Scientist: The target is an OmpR/PhoB-type domain-containing protein: MQRRGRGAPEEVPSITVGSLVINPQQRDVRLDGVPIRLTRREFDVLAYLAGRVGRVVSRRELLTQVWQQDRIGEEQTIDVHISWLRRKLGETAAAPRFLHTVRGVGVKLVEPE

The starting antibody Fv, numbered sequentially along each chain, is: VH: QVQLQQSGPRLVRPSQTLSLTCAISGDSISNKAVHWSWIRQSPSRGLEWLGRTQYTGKFSNYYAVSVKSRITVNPDTSRNQFTLQLNSVTPEDTALYYCARETFGRTTNYYLDYWGQGTLVTVSS VL: QSALTQPASVSGSPGQSITISCTGTSSDIEDLDSLSWYQQHPDKAPKVLLYDVSKRPSGVSSRFSGSKSGNTASLTISGLQAEDQADYHCSSIANMGSWVFGGGTKLTVL

Computed backbone of the complex, before any changes:
């Protein structure tokens, strides 16, 4: 699909969510300009959510889209990875900033106030 | 000066529940910067991670697929300890069991920085 | 069939350098950036030597060094000493959040 103003080749742009900057091409994450060291799957979860800011993403969707896993009963790995991401983003489930759990539905990434 | 002190029975009969305790000194079971794990070691399987508990305002657990149907890890904040329960044991569960602390940070990935002394559990009739 | 493969044994003489390899063989471990190494003497718990491939905790001798290339990490022990005789385990966290350990390498100091 071609449009007026499409001059850039197939480049995956960086995603900015407040002070969080995610570069999918370089697999780089910065918070307030400081690099954060993520495992591969922590990065993939964060990047997936960052492509869908404000949208609640279910644990099942994360398993199928990030892990290509459809086995029922593996959802606990999502809870673990969200917990790890919160810790590395400097937040907690009790005092969320970027990562919000919507009980019974899933998790969303938002720009903090 | 973190120390993990293990206790529990060393002989368990087949089909019963193996139960071990890891008492923590020099840190808190509710420390949000670490996780708490059980690992076992046998000649046939080497070191095998069994599961963890972690505190982020509440305790959450994650278990190895191989034991997921039989394992429970129970944190106890009042005693500053955590227990391993493994149900329906067989002689293949005979192993040296360790508790360990997992540590990480914004610029450090995960590793196991403190280990308990180990408890050899034999499953036999 | 561990997702991390180590040689079963290595040996060296006092004063020499030896290297122990750890190779990722499963898609469950797609990189070794978080690879750690543990030393285990007989009848003792493992003790961390290195984390994040090459970082040493406080109190670990600089004789222990680590590196990686591709899907293989290496532990090098320089100036080999009798007390280095032990089992050495590599470990990494897998993509699903479990830990994986290599099969272990028995180091004999001749």
């Amino acid at each position: 699909m071609q449009r007026r103003g499409r001059g850039a080749p197939e480049e995956v742009p960086s995603i900015t969510v407040g002070s969080l900057v995610i570069n999918p091409q370089q697999r780089d994450v910065r918070l307030d300009g400081v690099p954060i060291r993520l495992t591969r799957r922590e990065f993939d979860v964060l990047a997936y959510l960052a492509g869908r800011v404000g949208r609640v993403v279910s644990r099942r969707e994360l398993l199928t889209q990030v892990w290509q896993q459809d086995r029922i009963g593996e959802e606990q790995t999502i809870d673990v990875h969200i917990s790890w991401l919160r810790r590395k983003l400097g937040e907690t489930a009790a005092a969320p900033r970027f990562l919000h759990t919507v009980r019974g539905v899933g998790v969303k990434l938002v720009e903090p106030e | 000066q973190v120390q993990l002190q293990q206790s529990g029975p060393r002989l368990v009969r087949p089909s019963q529940t193996l139960s071990l305790t890891c008492a923590i000194s020099g840190d808190s079971i509710s420390n949000k910067a670490v996780h708490w794990s059980w690992i076992r070691q046998s000649p046939s399987r080497g070191l095998e991670w069994l599961g963890r508990t972690q505190y982020t305002g509440k305790f959450s657990n994650y278990y190895a697929v191989s034991v997921k149907s039989r394992i429970t890890v129970n944190p106890d904040t009042s005693r500053n300890q955590f227990t391993l329960q493994l149900n329906s044991v067989t002689p293949e569960d005979t192993a040296l069991y360790y508790c360990a602390r997992e540590t990480f940070g914004r610029t450090t990935n995960y590793y196991l920085d403190y280990w308990g002394q180990g408890t050899l559990v034999t499953v036999s009739s | 069939q561990s997702a991390l493969t180590q040689p079963a044994s290595v040996s060296g003489s006092p004063g020499q350098s030896i290297t122990i390899s750890c190779t990722g063989t499963s898609s469950d471990i797609e990189d070794l950036d978080s690879l750690s190494w543990y030393q285990q003497h007989p009848d003792k718990a493992p003790k961390v030597l290195l984390y994040d491939v090459s970082k040493r905790p406080s109190g670990v001798s600089s004789r222990f060094s680590g590196s990686k290339s591709g899907n293989t990490a290496s532990l090098t022990i320089s100036g080999l000493q009798a007390e280095d005789q032990a089992d050495y385990h590599c470990s990494s966290i897998a993509n699903m959040g479990s830990w994986v350990f290599g099969g272990g390498t028995k180091l004999t100091v001749l």

Colleague: Every structure and every effect on binding here is computed rather than measured.

Scientist: What does heavy-chain F59W do to complex formation?

Colleague: It is predicted to leave it essentially unaffected. Neither phenylalanine nor the larger tryptophan makes lasting contact with the target from this CDR-H2 position. The starting design remains the parent, the best design so far.

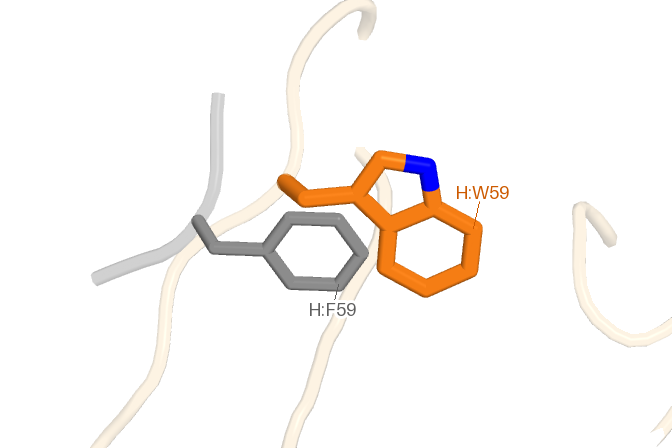
Heavy-chain F59W is shown with the old side chain gray and the new one orange; target residues, blue in close-ups, are too distant to appear here. Dashes in these pictures mark polar contacts in a single prediction; the text goes by what most predictions agree on, which may be fewer bonds.

Scientist: Is binding gained or reduced with heavy-chain T107V?

Colleague: Neither; predicted binding is about the same. Both side chains only graze target Pro35 and Arg37 from CDR-H3, so trading a hydroxyl for a methyl probably matters little. The parent stays.

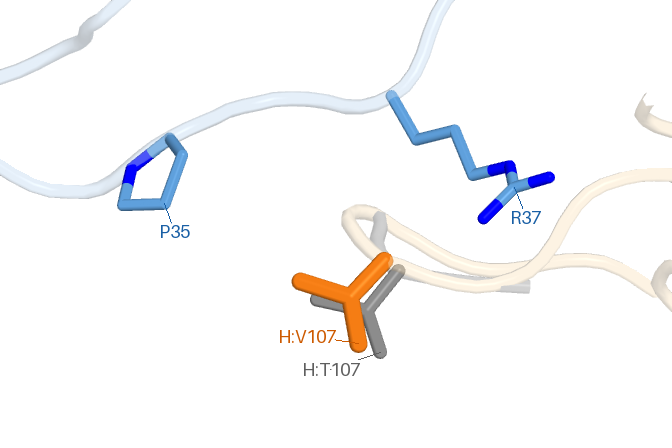
Heavy-chain T107V is shown with target Pro35 and Arg37.

Scientist: Would light-chain N95R be worth keeping?

Colleague: Not especially; modelled binding barely changes. In CDR-L3, Asn95 rests against target Arg41 and hydrogen-bonds through its backbone to target Trp67. Arginine keeps that bond and also bonds to the Trp67 backbone, but brings positive charge close to Arg41. Repulsion may offset the new bonding here and elsewhere.

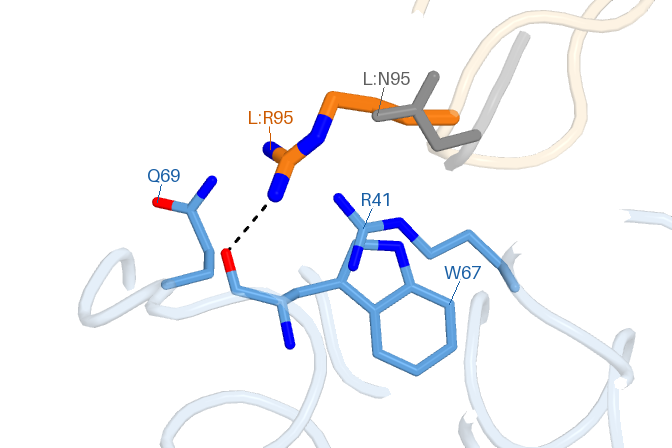
Light-chain N95R is shown with target Arg41, Trp67 and Gln69.

Scientist: Does the variant with heavy-chain N109F and light-chain D52S bind more poorly than the parent, or not?

Colleague: It is predicted to bind far more poorly. In the parent, Asn109 in CDR-H3 hydrogen-bonds to target Lys88, and both it and Asp52 in CDR-L2 lie against target Arg37. The variant cannot be placed reliably on the target, so its contacts are unknown. Losing an amide and an acid beside these basic residues may be costly, but neither change can be blamed alone.

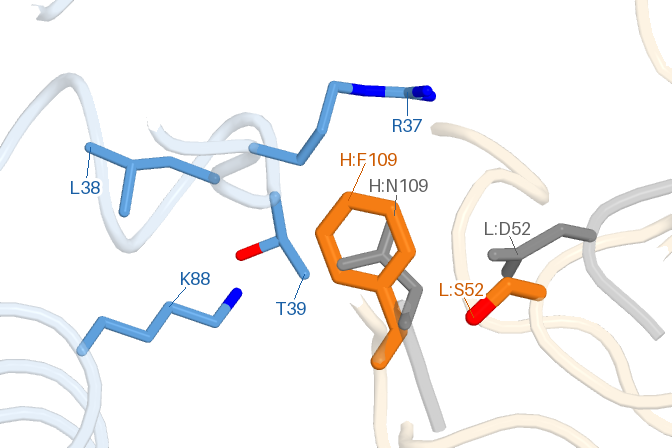
Heavy-chain N109F and light-chain D52S are shown with target Arg37, Leu38, Thr39 and Lys88.

Scientist: What do you predict for heavy-chain N109G with light-chain D31G?

Colleague: Complex formation is predicted to be strongly disfavoured. Glycine removes the heavy-chain side chain that meets target Arg37 and Lys88, while Asp31 in CDR-L1 only brushes target Arg40 in the parent. Again there is no dependable model of the complex. Both variants lacking heavy-chain Asn109 fare badly, which suggests it matters, though each carries another change.

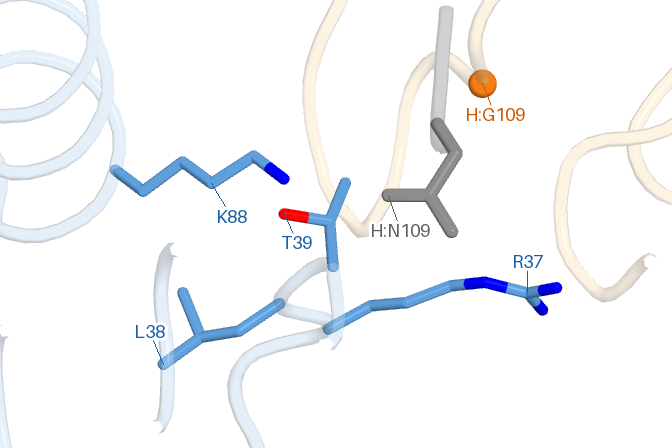
Heavy-chain N109G, with the variant laid onto the parent's pose, is shown with target Arg37, Leu38, Thr39 and Lys88.

Scientist: Is binding gained or reduced with heavy-chain G105E and R106Y?

Colleague: Reduced, in the prediction. In the parent's CDR-H3, Gly105 skims target Lys88, and Arg106 hydrogen-bonds backbone to backbone with target Arg37. Tyrosine could in principle keep such a bond, but the changes together might reshape the loop. The variant's placement is too uncertain to tell.

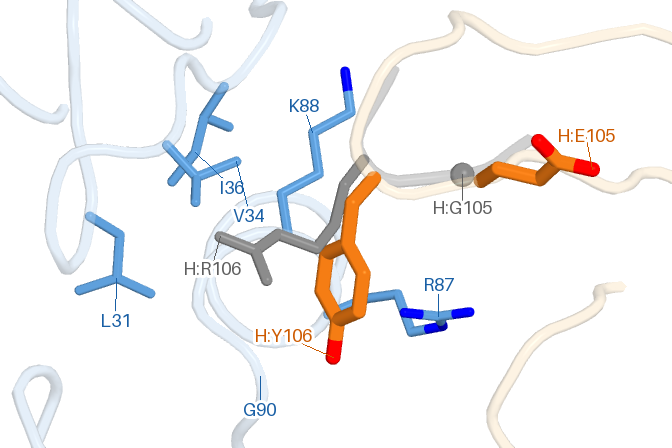
Heavy-chain G105E and R106Y are shown with target Leu31, Val34, Ile36, Arg87, Lys88 and Gly90.

Scientist: Would heavy-chain N61Q with light-chain S34Q be worth adopting?

Colleague: Not especially; expected binding hardly moves. In CDR-H2, Gln61 loses the asparagine's faint contact with target Gln76. In CDR-L1, the longer Gln34 reaches target Thr39, where serine has no stable partner. The starting design is still the parent.

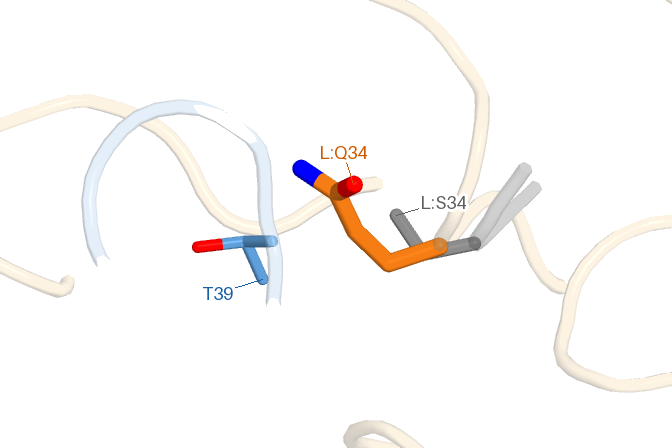
Light-chain S34Q is shown with target Thr39.

Scientist: Does the variant with heavy-chain K32T and T56D bind more poorly than the parent, or not?

Colleague: No, it is predicted to bind far more strongly, and it becomes the parent. In CDR-H2, Thr56 only grazes target Ser83, Thr92 and Ala93. Aspartate forms a salt bridge with target Arg86, nestles against Ala93 and hydrogen-bonds to its backbone. In CDR-H1, position 32 trades a backbone hydrogen bond to target Arg87 for packing against Thr92. A short acid meeting an arginine is a plausible explanation, but the changes arrive together.

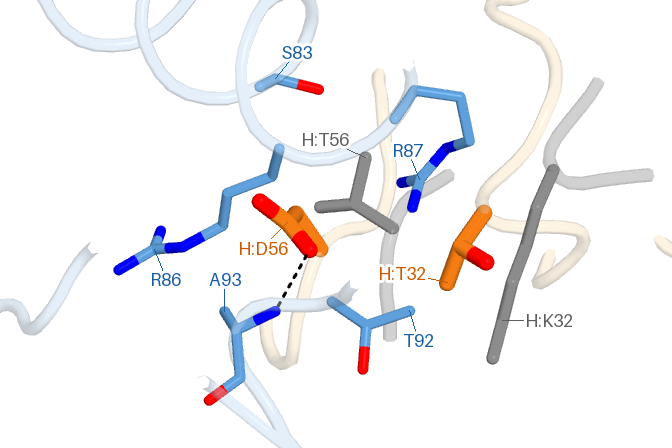
Heavy-chain K32T and T56D are shown with target Ser83, Arg86, Arg87, Thr92 and Ala93.

Scientist: How does light-chain D52Y affect complex formation?

Colleague: It is predicted to disfavour it, so the parent stays. Here light-chain Asp52 both touches target Arg37 and forms a salt bridge with it. Tyrosine still packs there and offers a hydrogen bond, but has no charge, and the backbone bond from light-chain Asp33 to Arg37 also disappears. This arginine seems to prefer an acidic partner.

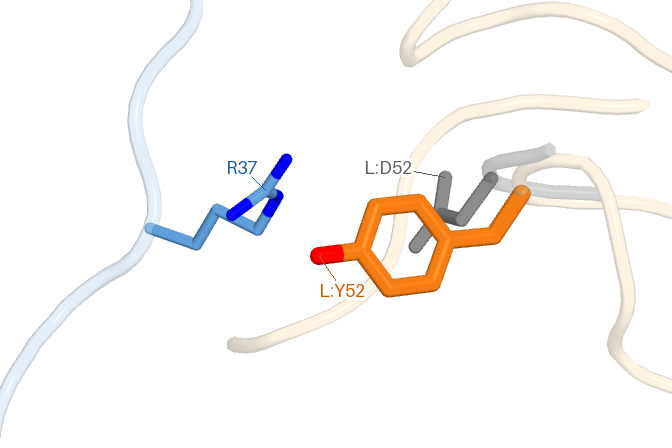
Light-chain D52Y is shown with target Arg37.

Scientist: Is binding gained or reduced with light-chain E30D and I93L?

Colleague: Gained, as modelled, and both changes carry forward. In CDR-L1, Glu30 lies against target Arg40 and forms a salt bridge with target Arg41, whereas the shorter aspartate simply packs against Arg41 in this model. In CDR-L3, leucine meets target Trp84 just as isoleucine does. Heavy-chain contacts shift around target Trp84 and Lys88, but none of this clearly explains the gain.

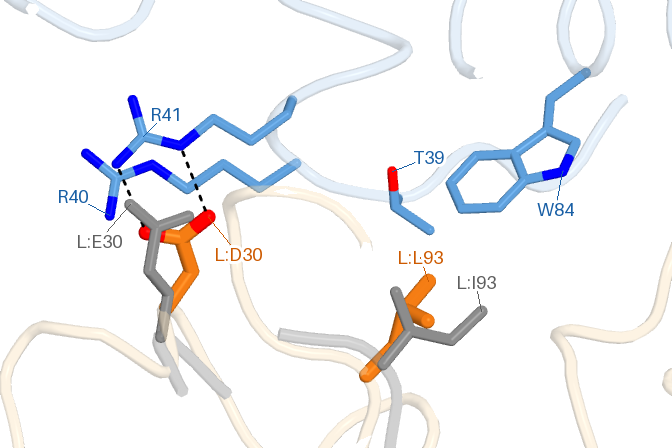
Light-chain E30D and I93L are shown with target Thr39, Arg40, Arg41 and Trp84.

Scientist: Would heavy-chain Q54Y be worth keeping?

Colleague: Yes, predicted binding improves, and this is the new parent. In CDR-H2, Gln54 hydrogen-bonds to target Ser83. Tyrosine instead lies against target Val80 and Ser83 and bonds to the Val80 backbone, so it probably covers this helix better. Heavy-chain framework residues Tyr62 and Tyr63 gain hydrogen bonds to target Thr77 and Gln76, although some contacts with target Trp84 and Arg87 are lost.

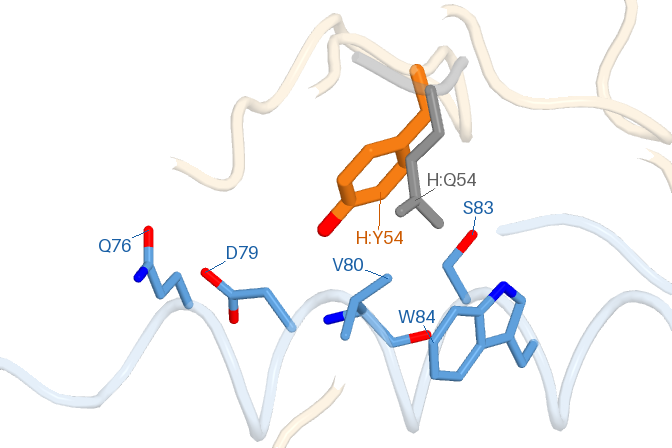
Heavy-chain Q54Y is shown with target Gln76, Asp79, Val80, Ser83 and Trp84.

Scientist: Does the heavy-chain Y54M variant bind more poorly than the parent, or not?

Colleague: Yes, its computed binding is weaker, so tyrosine stays. Methionine still touches target Val80, but loses the bond to its backbone and the packing against target Ser83. The framework bonds to target Gln76 and Thr77 go too. Hydrophobic contact alone apparently cannot replace a ring bearing a hydroxyl.

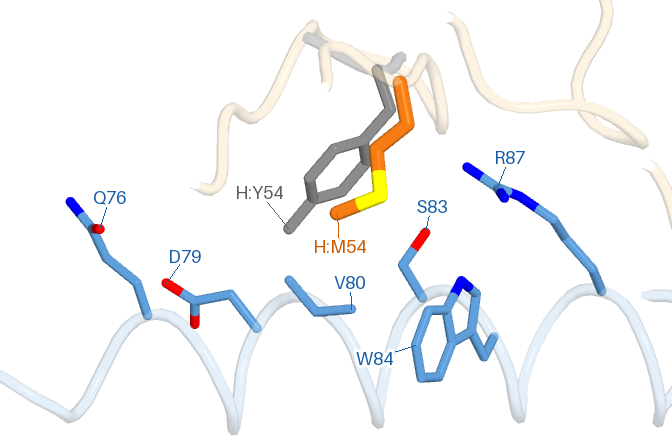
Heavy-chain Y54M is shown with target Gln76, Asp79, Val80, Ser83, Trp84 and Arg87.

Scientist: What do you predict for light-chain G97R?

Colleague: Complex formation is predicted to be strongly disfavoured. Gly97 in CDR-L3 scarcely meets target His81 and Trp84. Arginine presses against both and against target Val80, and forms a salt bridge with target Glu42. Some heavy-chain contacts with target Trp84 and Arg87 appear, but the framework bonds to target Gln76 and Thr77 vanish, as does the contact of heavy-chain Arg106 with target Ile36. A long side chain in a tight space may displace the surrounding interface.

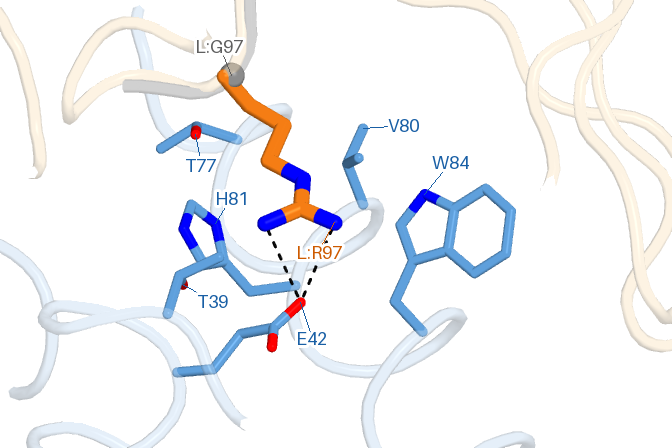
Light-chain G97R is shown with target Thr39, Glu42, Thr77, Val80, His81 and Trp84.

Scientist: Is binding gained or reduced with heavy-chain F104N?

Colleague: Neither; it is predicted to be comparable, and the parent stays. Phe104 in CDR-H3 leans on target Trp84 and Arg87, while asparagine only brushes them and target Lys88. The ring evidently may contribute less than its contacts suggest.

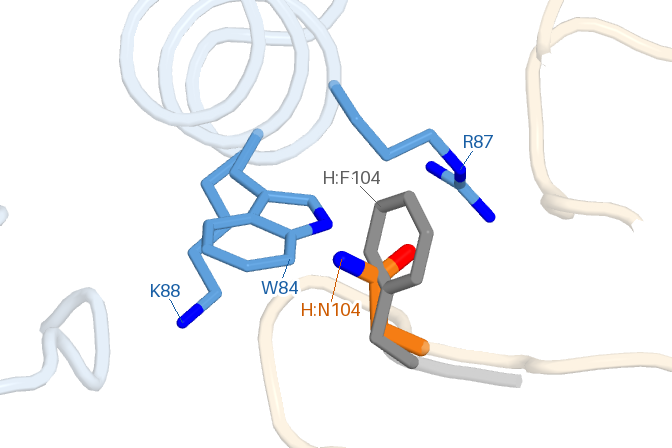
Heavy-chain F104N is shown with target Trp84, Arg87 and Lys88.

Scientist: Would heavy-chain T32S be worth adopting?

Colleague: Not especially; modelled binding barely changes, so threonine stays. Serine, a methyl smaller, gives up packing against target Thr92 and makes a backbone hydrogen bond to target Arg87, perhaps an even trade.

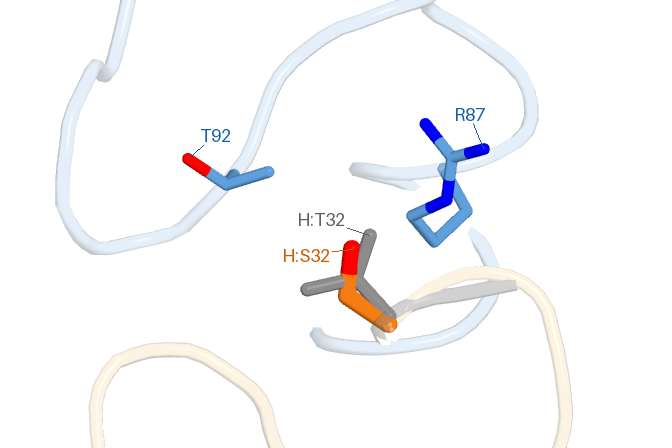
Heavy-chain T32S is shown with target Arg87 and Thr92.

Scientist: Which design ranks best overall?

Colleague: The one with heavy-chain K32T, Q54Y and T56D and light-chain E30D and I93L. It is predicted to bind far better than the start, with a confidently modelled interface. Its sequence is: VH: QVQLQQSGPRLVRPSQTLSLTCAISGDSISNTAVHWSWIRQSPSRGLEWLGRTYYDGKFSNYYAVSVKSRITVNPDTSRNQFTLQLNSVTPEDTALYYCARETFGRTTNYYLDYWGQGTLVTVSS VL: QSALTQPASVSGSPGQSITISCTGTSSDIDDLDSLSWYQQHPDKAPKVLLYDVSKRPSGVSSRFSGSKSGNTASLTISGLQAEDQADYHCSSLANMGSWVFGGGTKLTVL

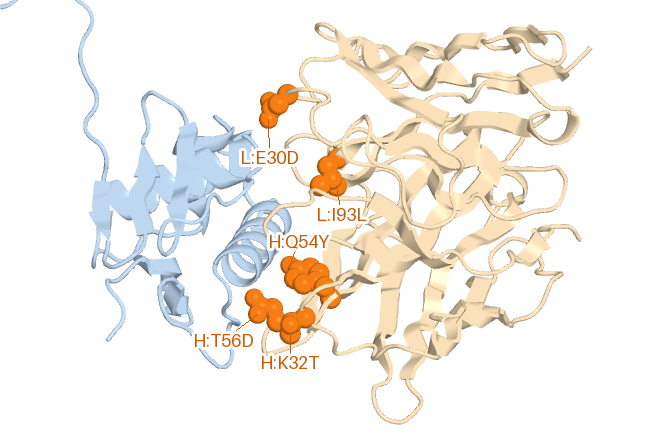
The final complex is shown with the target pale blue, the binder pale orange and the side chains that differ from the start as orange spheres.

Scientist: So what does this target want from a binder?

Colleague: The predictions favour short acids facing its arginines. In the final model, heavy-chain Asp56 pairs with target Arg86, light-chain Asp52 with target Arg37, and light-chain Asp30 with target Arg41, though that last bridge is not seen in every model.

They also favour rings that both pack and hydrogen-bond along the target's helices: heavy-chain Tyr54 at Val80 and Ser83, heavy-chain Tyr62 around Thr77, and heavy-chain Tyr110 at Glu42, Trp84 and Lys88. Of those, only position 54 is tested by substitution. Light-chain Leu93 supplies aliphatic packing against target Trp84, and the small amide of heavy-chain Asn109 looks worth preserving between target Arg37 and Lys88.

Heavy-chain positions 32, 59, 104 and 107 and light-chain position 95 tolerate the single changes tried. The predictions argue against removing the acid at light-chain 52, using methionine at heavy-chain 54, or replacing heavy-chain Gly105 and Arg106 together. They also favour keeping light-chain 97 small, even though arginine there reaches more of the target.